The binder covers a largely polar surface on the ferredoxin subunit of a nitrite reductase or ring-hydroxylating dioxygenase from Bacillaceae. That surface is made mostly of loops, with some strand alongside, and the binder, a 78-residue minibinder, meets it with its second and third helices.

Target sequence: MKEQIVCQTSDIEPGHMMKTTFGKQTILVCRTPDGEFYAFLNQCIHQGAPLDKGMMCGATTAHSKPGDYDYCHHGEIIRCPWHGREFDIKNDGRMLASPDKKIPSFNVRIEDESIIVYK

Starting binder: SPELRRWLRRGRRITRELRRAVERGASEEEIDRLIEEGNRVRRRIMEIARVLRKYNPEVDIVVDEYNYEYLEALDRVQ

Computed backbone of the complex, before any changes:
Amino acid sequence: MKEQIVCQTSDIEPGHMMKTTFGKQTILVCRTPDGEFYAFLNQCIHQGAPLDKGMMCGATTAHSKPGDYDYCHHGEIIRCPWHGREFDIKNDGRMLASPDKKIPSFNVRIEDESIIVYK
Amino acid sequence: SPELRRWLRRGRRITRELRRAVERGASEEEIDRLIEEGNRVRRRIMEIARVLRKYNPEVDIVVDEYNYEYLEALDRVQ
């Protein structure tokens, strides 16, 4: 399958994700709060947890002021439902704690109101 | 568990076949068949592991390694 319409933009609110299919594979389509779309395989690298049952969240970053942290990138992190593994949506699905590991990713483009996934 | 070991061998073989098929530019039909088989085998491995980890949580070390290698092979498809 070279490319496939997998859903419509109206199916996914910003900051939300949904399970769908691409060919024979179950995939996860994520819409970040800024309105961009991303797609990954719907499987965590840990025990194969279904990522659609997890959450889109943010990451804590160090602040210039000691002892403070900023909660940033809200809606840009997928957090696995079983053991809390976190994956960076805008960094190709790479795991935050170990960036040499990633969830398989797909390319996305929008045509009219259709979300099209391809590899 | 002899059963888990047999399924893991089958799963690892499919992972290697999928990698090779992608490297040589195999047809979409062949790759789809490998993915369907690989997904079935993976599901069975995860089912067996779910039962076994209640008695021996170390089974997850080998199962997670297999799972990641299979997912990495899937990532290279196209």

At the outset, the binder's second helix runs past target Met1, Lys24 and Gln25 to the loop from Gln43 to Gln47. The third helix lies along that loop and continues toward target Lys101, Lys102, Pro104 and Lys119.

All structures and outcomes here are computed by a model, and none has been measured. Each mutant is compared with the parent sequence, meaning the best design so far, and its mutations are kept only if it does better. Mutations are always in the binder.

## Position 68

Does Tyr68 to Asp raise predicted binding? It doesn't; it lowers it sharply. The tyrosine lies against target Ile45 and Lys101 and hydrogen bonds to the backbone of Asp100. The mutant cannot be placed reliably on the target, but a short, charged side chain is probably a poor substitute for a ring that covers nonpolar surface.

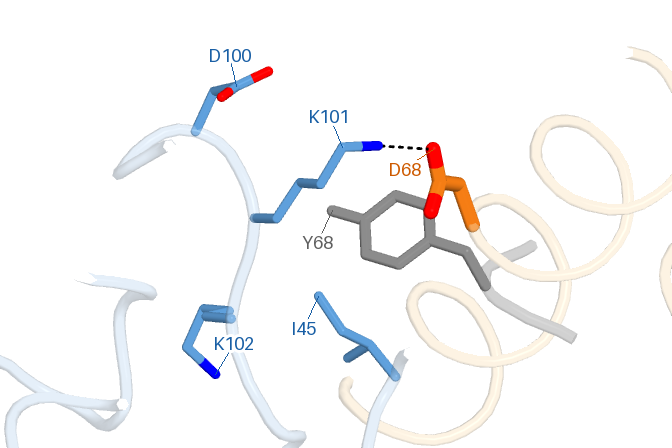
Tyr68 to Asp near target Ile45, Asp100, Lys101 and Lys102, with the old side chain in gray, the new one in orange and target residues in blue. Dashes in these pictures mark polar contacts in a single prediction; the description keeps to bonds found in a majority of the models.

## Positions 42, 67 and 71

Would changing Arg42, Asn67 and Leu71 all to Phe alter predicted binding? Yes, it weakens. In the parent, Arg42 hydrogen bonds to target Gln43, Asn67 hydrogen bonds to the backbone of Ile45, and Leu71 rests against Gln43, Ile45 and Pro104. Phenylalanine's side chain can make neither bond and is bulkier than leucine's. The mutant's position is uncertain, and no single mutation can be blamed.

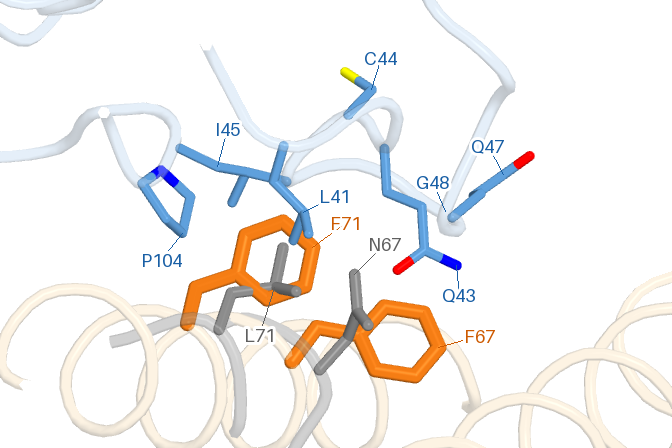
Leu71 to Phe and Asn67 to Phe, with target Gln43, Ile45, Gln47 and Pro104.

## Positions 53 and 77

With Arg53 to Asn and Val77 to Met, is the binder predicted to hold more tightly than the parent sequence? No, less tightly. Asn53 gives up a faint contact with target Gln47, while Met77 settles against Lys119, which the valine only grazed. Binder Arg42 and Arg50 gain hydrogen bonds to the target backbone, and Glu36 loses its packing against target Lys24. These mixed changes do not explain the decline.

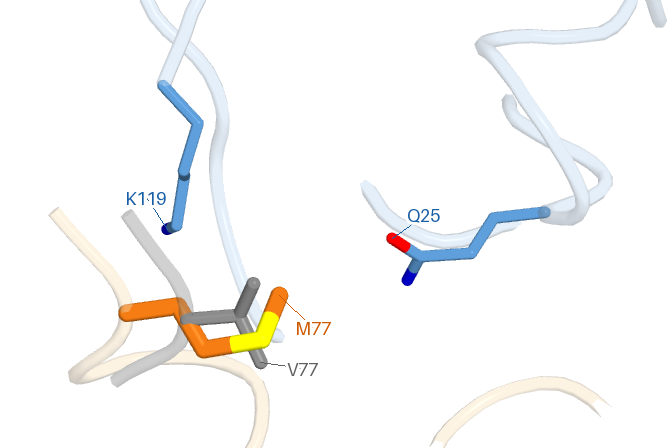
Val77 to Met, with target Gln25 and Lys119.

## Positions 42 and 64

Are Arg42 to Leu and Asp64 to Ser together harmful or helpful to predicted binding? Helpful, apparently. Asp64 already hydrogen bonded to target His46 and the backbone of Gln47. The smaller serine nestles against His46, bonding to its backbone and to the side chains of both residues. Leu42 loses the hydrogen bond to target Gln43.

Elsewhere, binder Arg53 gains a bond to target Gln47 and Leu71 reaches Leu41, while Tyr68 loses its bond to Asp100. The serine's close fit is a plausible source of the gain, though it is not tested alone. Both mutations enter the parent sequence.

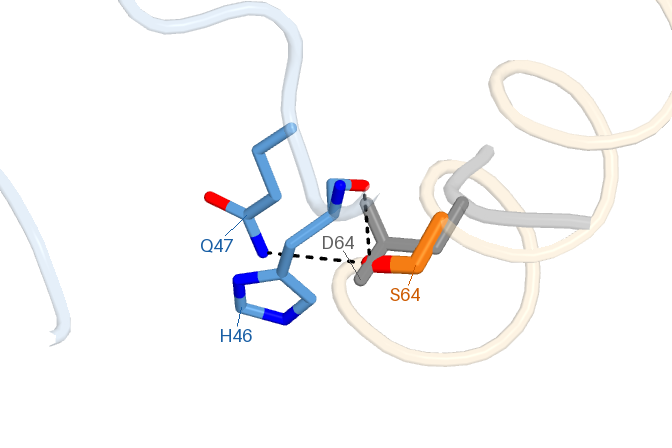
Asp64 to Ser, with target His46 and Gln47.

## Position 67

Does Asn67 to Gln make the binder less sticky toward the target in the model? Yes, much less sticky. The asparagine hydrogen bonds to the backbone of target Cys44 and Ile45. Glutamine carries the same amide one carbon farther out, which may spoil that geometry in this parent, though the model gives no dependable arrangement to inspect.

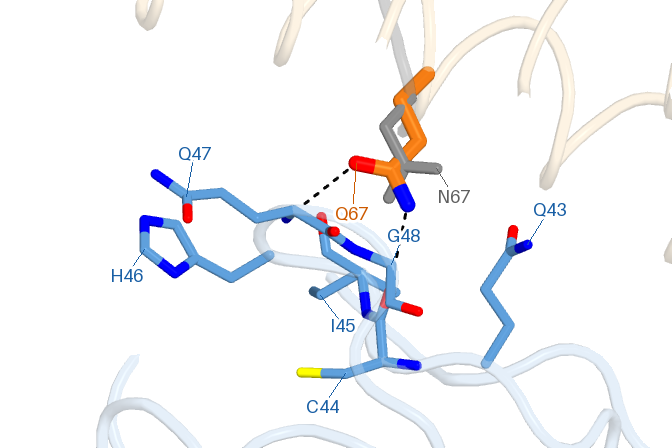
Asn67 to Gln beside the target loop from Gln43 to Gly48.

## Position 60

Is predicted binding preserved with Asp60 to Ser? No, it is reduced. The aspartate's side chain hydrogen bonds to target Gln47, whereas the serine bonds to it through its own backbone. A carboxylate probably makes the better partner for the glutamine's amide.

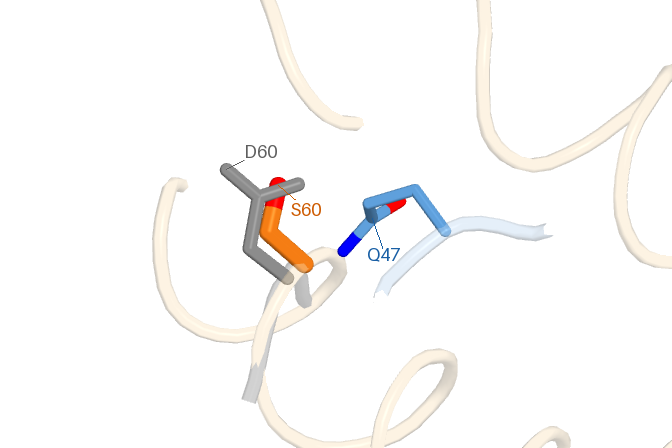
Asp60 to Ser, with target Gln47.

## Positions 64, 67 and 71

Do Ser64 to Asp, Asn67 to Tyr and Leu71 to Met raise predicted binding? They don't; it falls steeply, and the mutant has no clear placement. Together they replace the serine fitted against target His46, the amide bonded to the loop's backbone, and the leucine lying on Leu41, Gln43, Ile45 and Pro104. All three new side chains are longer, so crowding is possible.

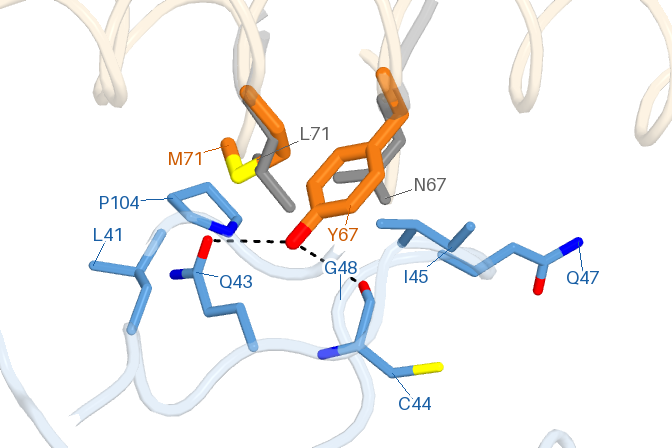
Asn67 to Tyr and Leu71 to Met, with target Leu41, Gln43, Ile45, Gln47 and Pro104.

## Positions 60, 64 and 78

Would Asp60 to Thr, Ser64 to Tyr and Gln78 to Glu leave predicted binding any different? Yes, far weaker. Gln78 only brushes target Lys119, but Asp60 and Ser64 both bond to Gln47, and the serine also sits close against His46. A tyrosine may not fit there, although the mutant's structure is too uncertain to tell.

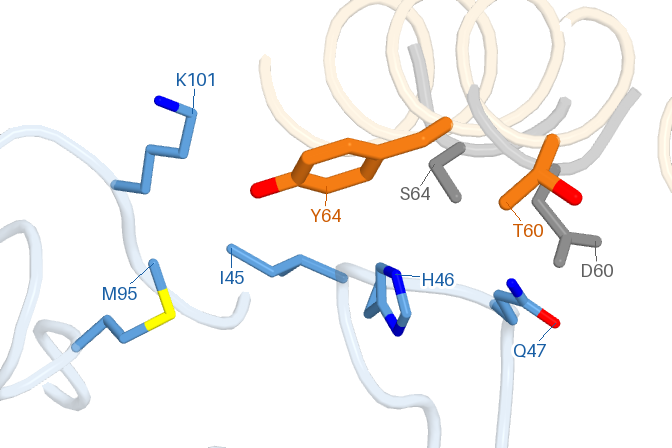
Ser64 to Tyr and Asp60 to Thr, with target Ile45, His46, Gln47, Met95 and Lys101.

## Position 71

Is the Leu71 to Ala mutant predicted to bind more tightly than the parent sequence? No, far less tightly. Leucine fills the space among target Leu41, Gln43, Ile45 and Pro104, and alanine's methyl group would leave much of it empty. The mutant finds no trustworthy fit. Since this is a lone mutation, it suggests that the leucine is a hydrophobic anchor.

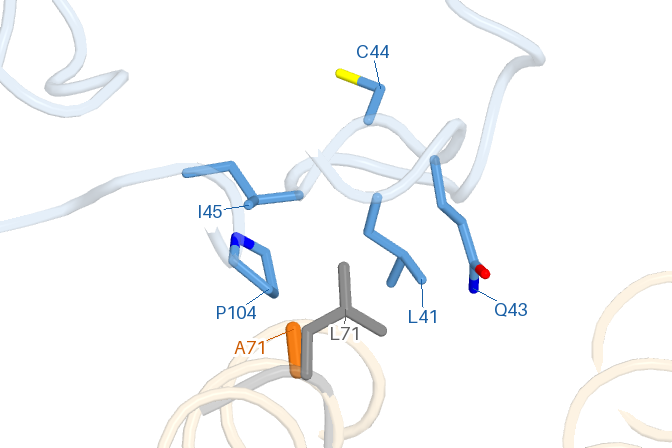
Leu71 to Ala, laid onto the parent's pose, with target Leu41, Gln43, Cys44, Ile45 and Pro104.

## Positions 28 and 75

Are Glu28 to Leu and Asp75 to Glu harmful or helpful to predicted binding? Very harmful, apparently. Glu28 hydrogen bonds to the backbone of target Met1, which a leucine side chain cannot do. Asp75 lies against Pro104 and forms salt bridges with Lys102 and Lys119; glutamate keeps the charge but moves it outward. With no reliable structure for the mutant, either change could be responsible.

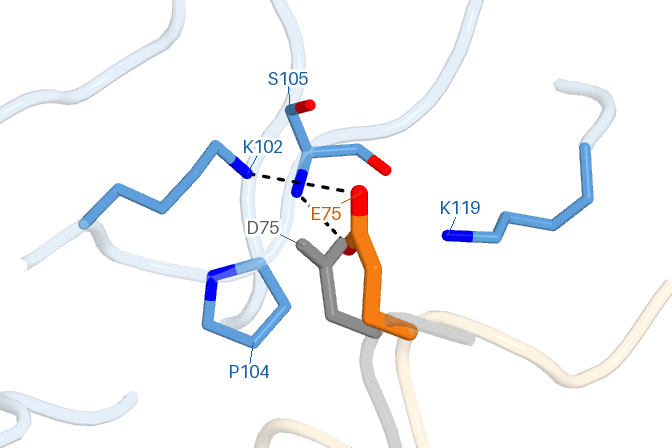
Asp75 to Glu, with target Lys102, Pro104, Ser105 and Lys119.

## Position 72

Does Glu72 to Met make the binder less sticky in the model? No, it becomes stickier. The glutamate made no lasting contact with the target, whereas methionine lies against Pro104. A flexible, nonpolar side chain suits the proline ring and probably extends the hydrophobic patch around binder Leu71. Met72 joins the parent sequence.

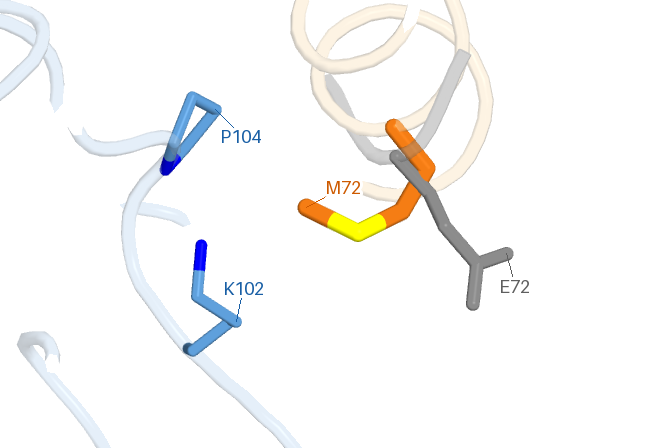
Glu72 to Met, with target Lys102 and Pro104.

## Positions 39 and 67

Is predicted binding preserved with Asn39 to Ser and Asn67 to Tyr? No, it is greatly reduced. Ser39 drops faint contacts with target Lys24 and Gln43. Tyr67 bonds to Gln43 and spreads over Ile45 to Gly48, but loses the asparagine's hydrogen bonds to the backbone of Cys44, Ile45 and His46.

Binder Tyr68 gains a bond to the backbone of target Lys102, while binder Asp32, Ser64 and Leu71 lose packing against Lys24, His46 and Leu41, respectively. The ring may cover the loop at the expense of its neighbours' fit.

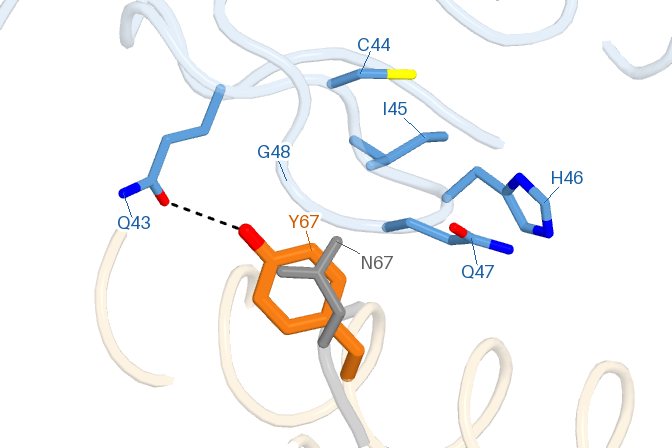
Asn67 to Tyr beside the target loop from Gln43 to Gly48.

## Positions 39, 42 and 67

Do Asn39 to Asp, Leu42 to Arg and Asn67 to Gln raise predicted binding? They do. Asp39 stays at the fringe of target Lys24 and Gln43, and the restored Arg42 regains its hydrogen bond and packing with Gln43. Gln67 keeps a bond to the backbone of Cys44 and gives up those to Ile45 and His46, but it bonds to Gln43 and lies along Ile45, His46 and Gln47.

The same glutamine fared very badly alone, before Met72, Asp39 and the return of Arg42, so its effect seems to depend on its surroundings. Perhaps it and the arginine work together around target Gln43. All three mutations are carried forward.

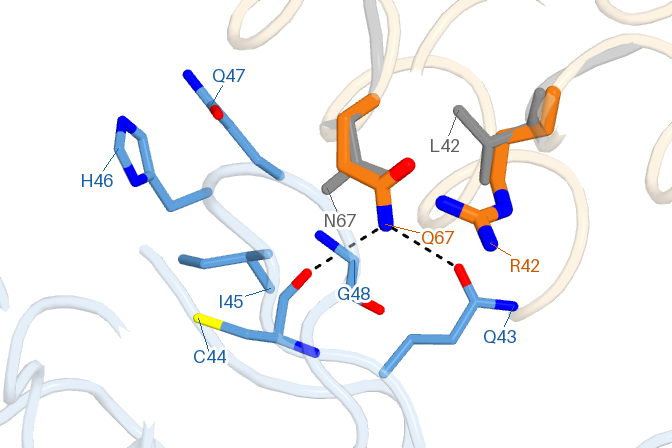
Asn67 to Gln and Leu42 to Arg beside the target loop from Gln43 to Gly48.

## Positions 32 and 72

Would Asp32 to Asn and Met72 to Tyr change predicted binding? Yes, it becomes much weaker. Asp32 rested against target Lys24 and Met72 against Pro104, and neither replacement keeps a regular contact. Removing a negative charge beside a lysine may matter, as may exchanging a pliable chain for a rigid ring.

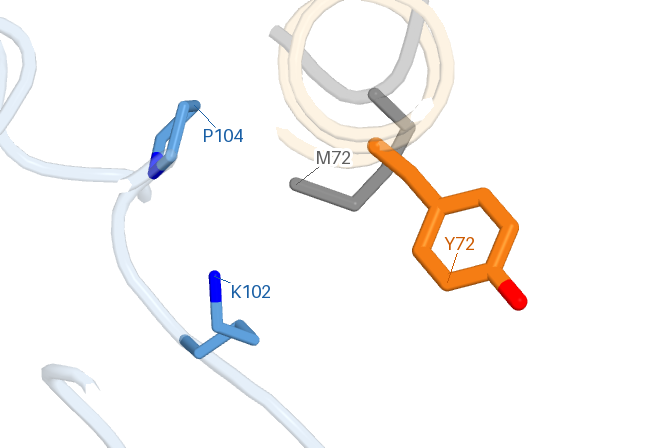
Met72 to Tyr, with target Lys102 and Pro104.

## Positions 32, 67 and 68

With Asp32 to Arg, Gln67 to Tyr and Tyr68 to Arg, is the binder expected to hold more tightly? No, much less tightly, and its placement becomes unclear. The arginines bring positive charge to positions that touched target Lys24 and Lys101, where repulsion is plausible. The mutant also lacks the amide that bonded to target Gln43 and Cys44.

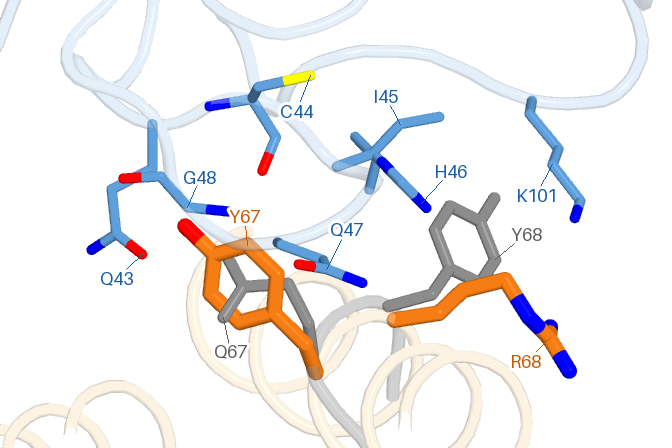
Gln67 to Tyr and Tyr68 to Arg, laid onto the parent's pose, with target Gln43 to Gly48 and Lys101.

## Positions 32, 42 and 68

Are Asp32 to Trp, Arg42 to Ser and Tyr68 to Glu harmful or helpful to predicted binding? Very harmful, apparently. Trp32 leaves target Lys24 for Phe22 and Gln25, and Ser42 loses the bond to Gln43. Glu68 still touches Ile45 and Lys101 and adds a salt bridge to the lysine.

Binder Asp60 and Asp75 gain some packing, but Met72 comes off target Pro104 and Asp75 loses its bonds to Lys119. The new salt bridge evidently does not make up for the combined losses.

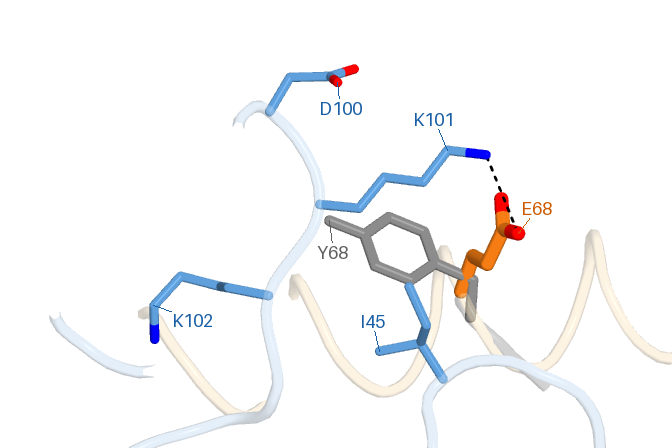
Tyr68 to Glu, with target Ile45, Asp100, Lys101 and Lys102.

## Positions 28, 35 and 67

Do Glu28 to Asp, Ile35 to Arg and Gln67 to Lys make the binder less sticky in the model? Yes, far less sticky, with no convincing bound arrangement. Aspartate may be too short to reach target Met1, and arginine puts a charge where isoleucine lay against Gln25. Lysine can donate hydrogen bonds to the loop but, unlike glutamine, cannot accept them. Any of these could contribute.

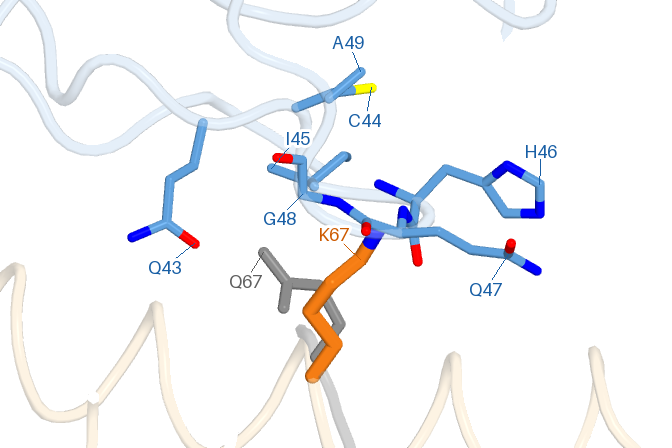
Gln67 to Lys, laid onto the parent's pose, beside target Gln43 to Ala49.

## Positions 28, 42 and 75

Is predicted binding preserved with Glu28 to Arg, Arg42 to Lys and Asp75 to Arg? No, it is much reduced, and the model cannot settle on a position for the binder. Reversing the charge of Asp75, which pairs with target Lys102 and Lys119, is a likely cause. However, the side chains bonded to target Met1 and Gln43 change too.

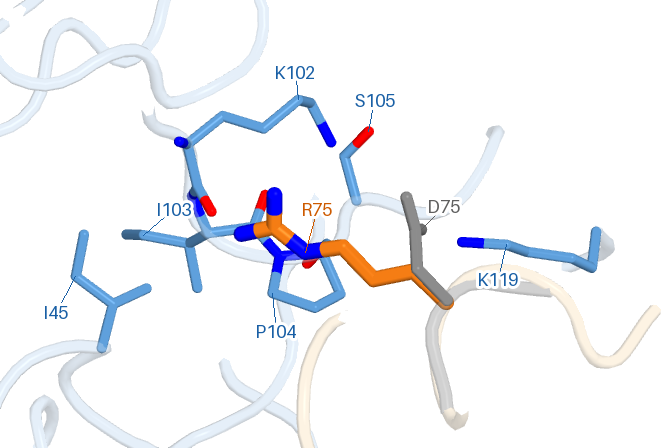
Asp75 to Arg, laid onto the parent's pose, with target Ile45, Lys102 to Ser105 and Lys119.

## Positions 32 and 74

Do Asp32 to His and Leu74 to Tyr raise predicted binding? They don't; they lower it greatly. His32 still touches target Lys24, but lacks the negative charge. Tyr74 presses against Gln25, where leucine only skimmed Gln25 and Leu41. Meanwhile, binder Ile35, Glu36 and Arg42 lose their packing against target Gln25, Lys24 and Gln43, so the larger side chains may be nudging the second helix away.

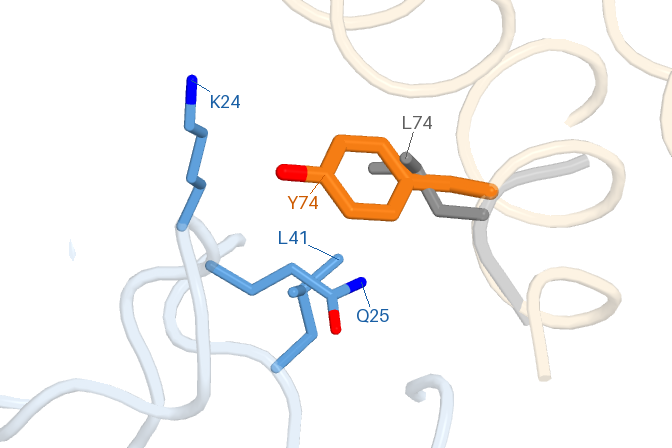
Leu74 to Tyr, with target Lys24, Gln25 and Leu41.

## What the predictions favor

The best design overall differs from the start by Asn39 to Asp, Asp64 to Ser, Asn67 to Gln and Glu72 to Met. It is predicted to bind far better than the starting binder, and its interface is modelled with confidence.

Final binder: SPELRRWLRRGRRITRELRRAVERGASEEEIDRLIEEGDRVRRRIMEIARVLRKYNPEVDIVVSEYQYEYLMALDRVQ

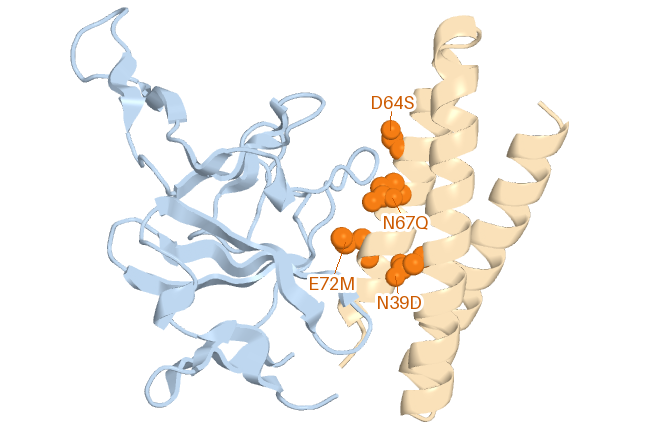
The final complex, with the target in pale blue, the binder in pale orange and side chains that differ from the start as orange spheres.

The predictions favor hydrophobic cover for target Leu41, Ile45 and Pro104, supplied by binder Tyr68, Leu71 and Met72. Single mutations support each of these positions.

Along the target loop from Gln43 to Gln47, they favor well-fitted hydrogen bonding groups: Asp60, a small Ser64 and an amide at binder position 67. Glutamine succeeds there in the company of Arg42, Asp39 and Met72, so those residues are best taken as a set.

At the edges, they favor acids facing the target's lysines, with binder Asp75 at Lys102 and Lys119, and Asp32 and Glu36 near Lys24. Binder Glu28 and Ile35 hold target Met1 and Gln25. The evidence here is less direct, coming from combined mutations or contacts alone.

Avoid shrinking Leu71 to alanine or replacing Tyr68 with a charged residue. Be wary of aromatic rings at binder positions 64 and 67, and of positive charge facing the lysines. On this surface, a new contact appears to help only when the existing fit largely survives.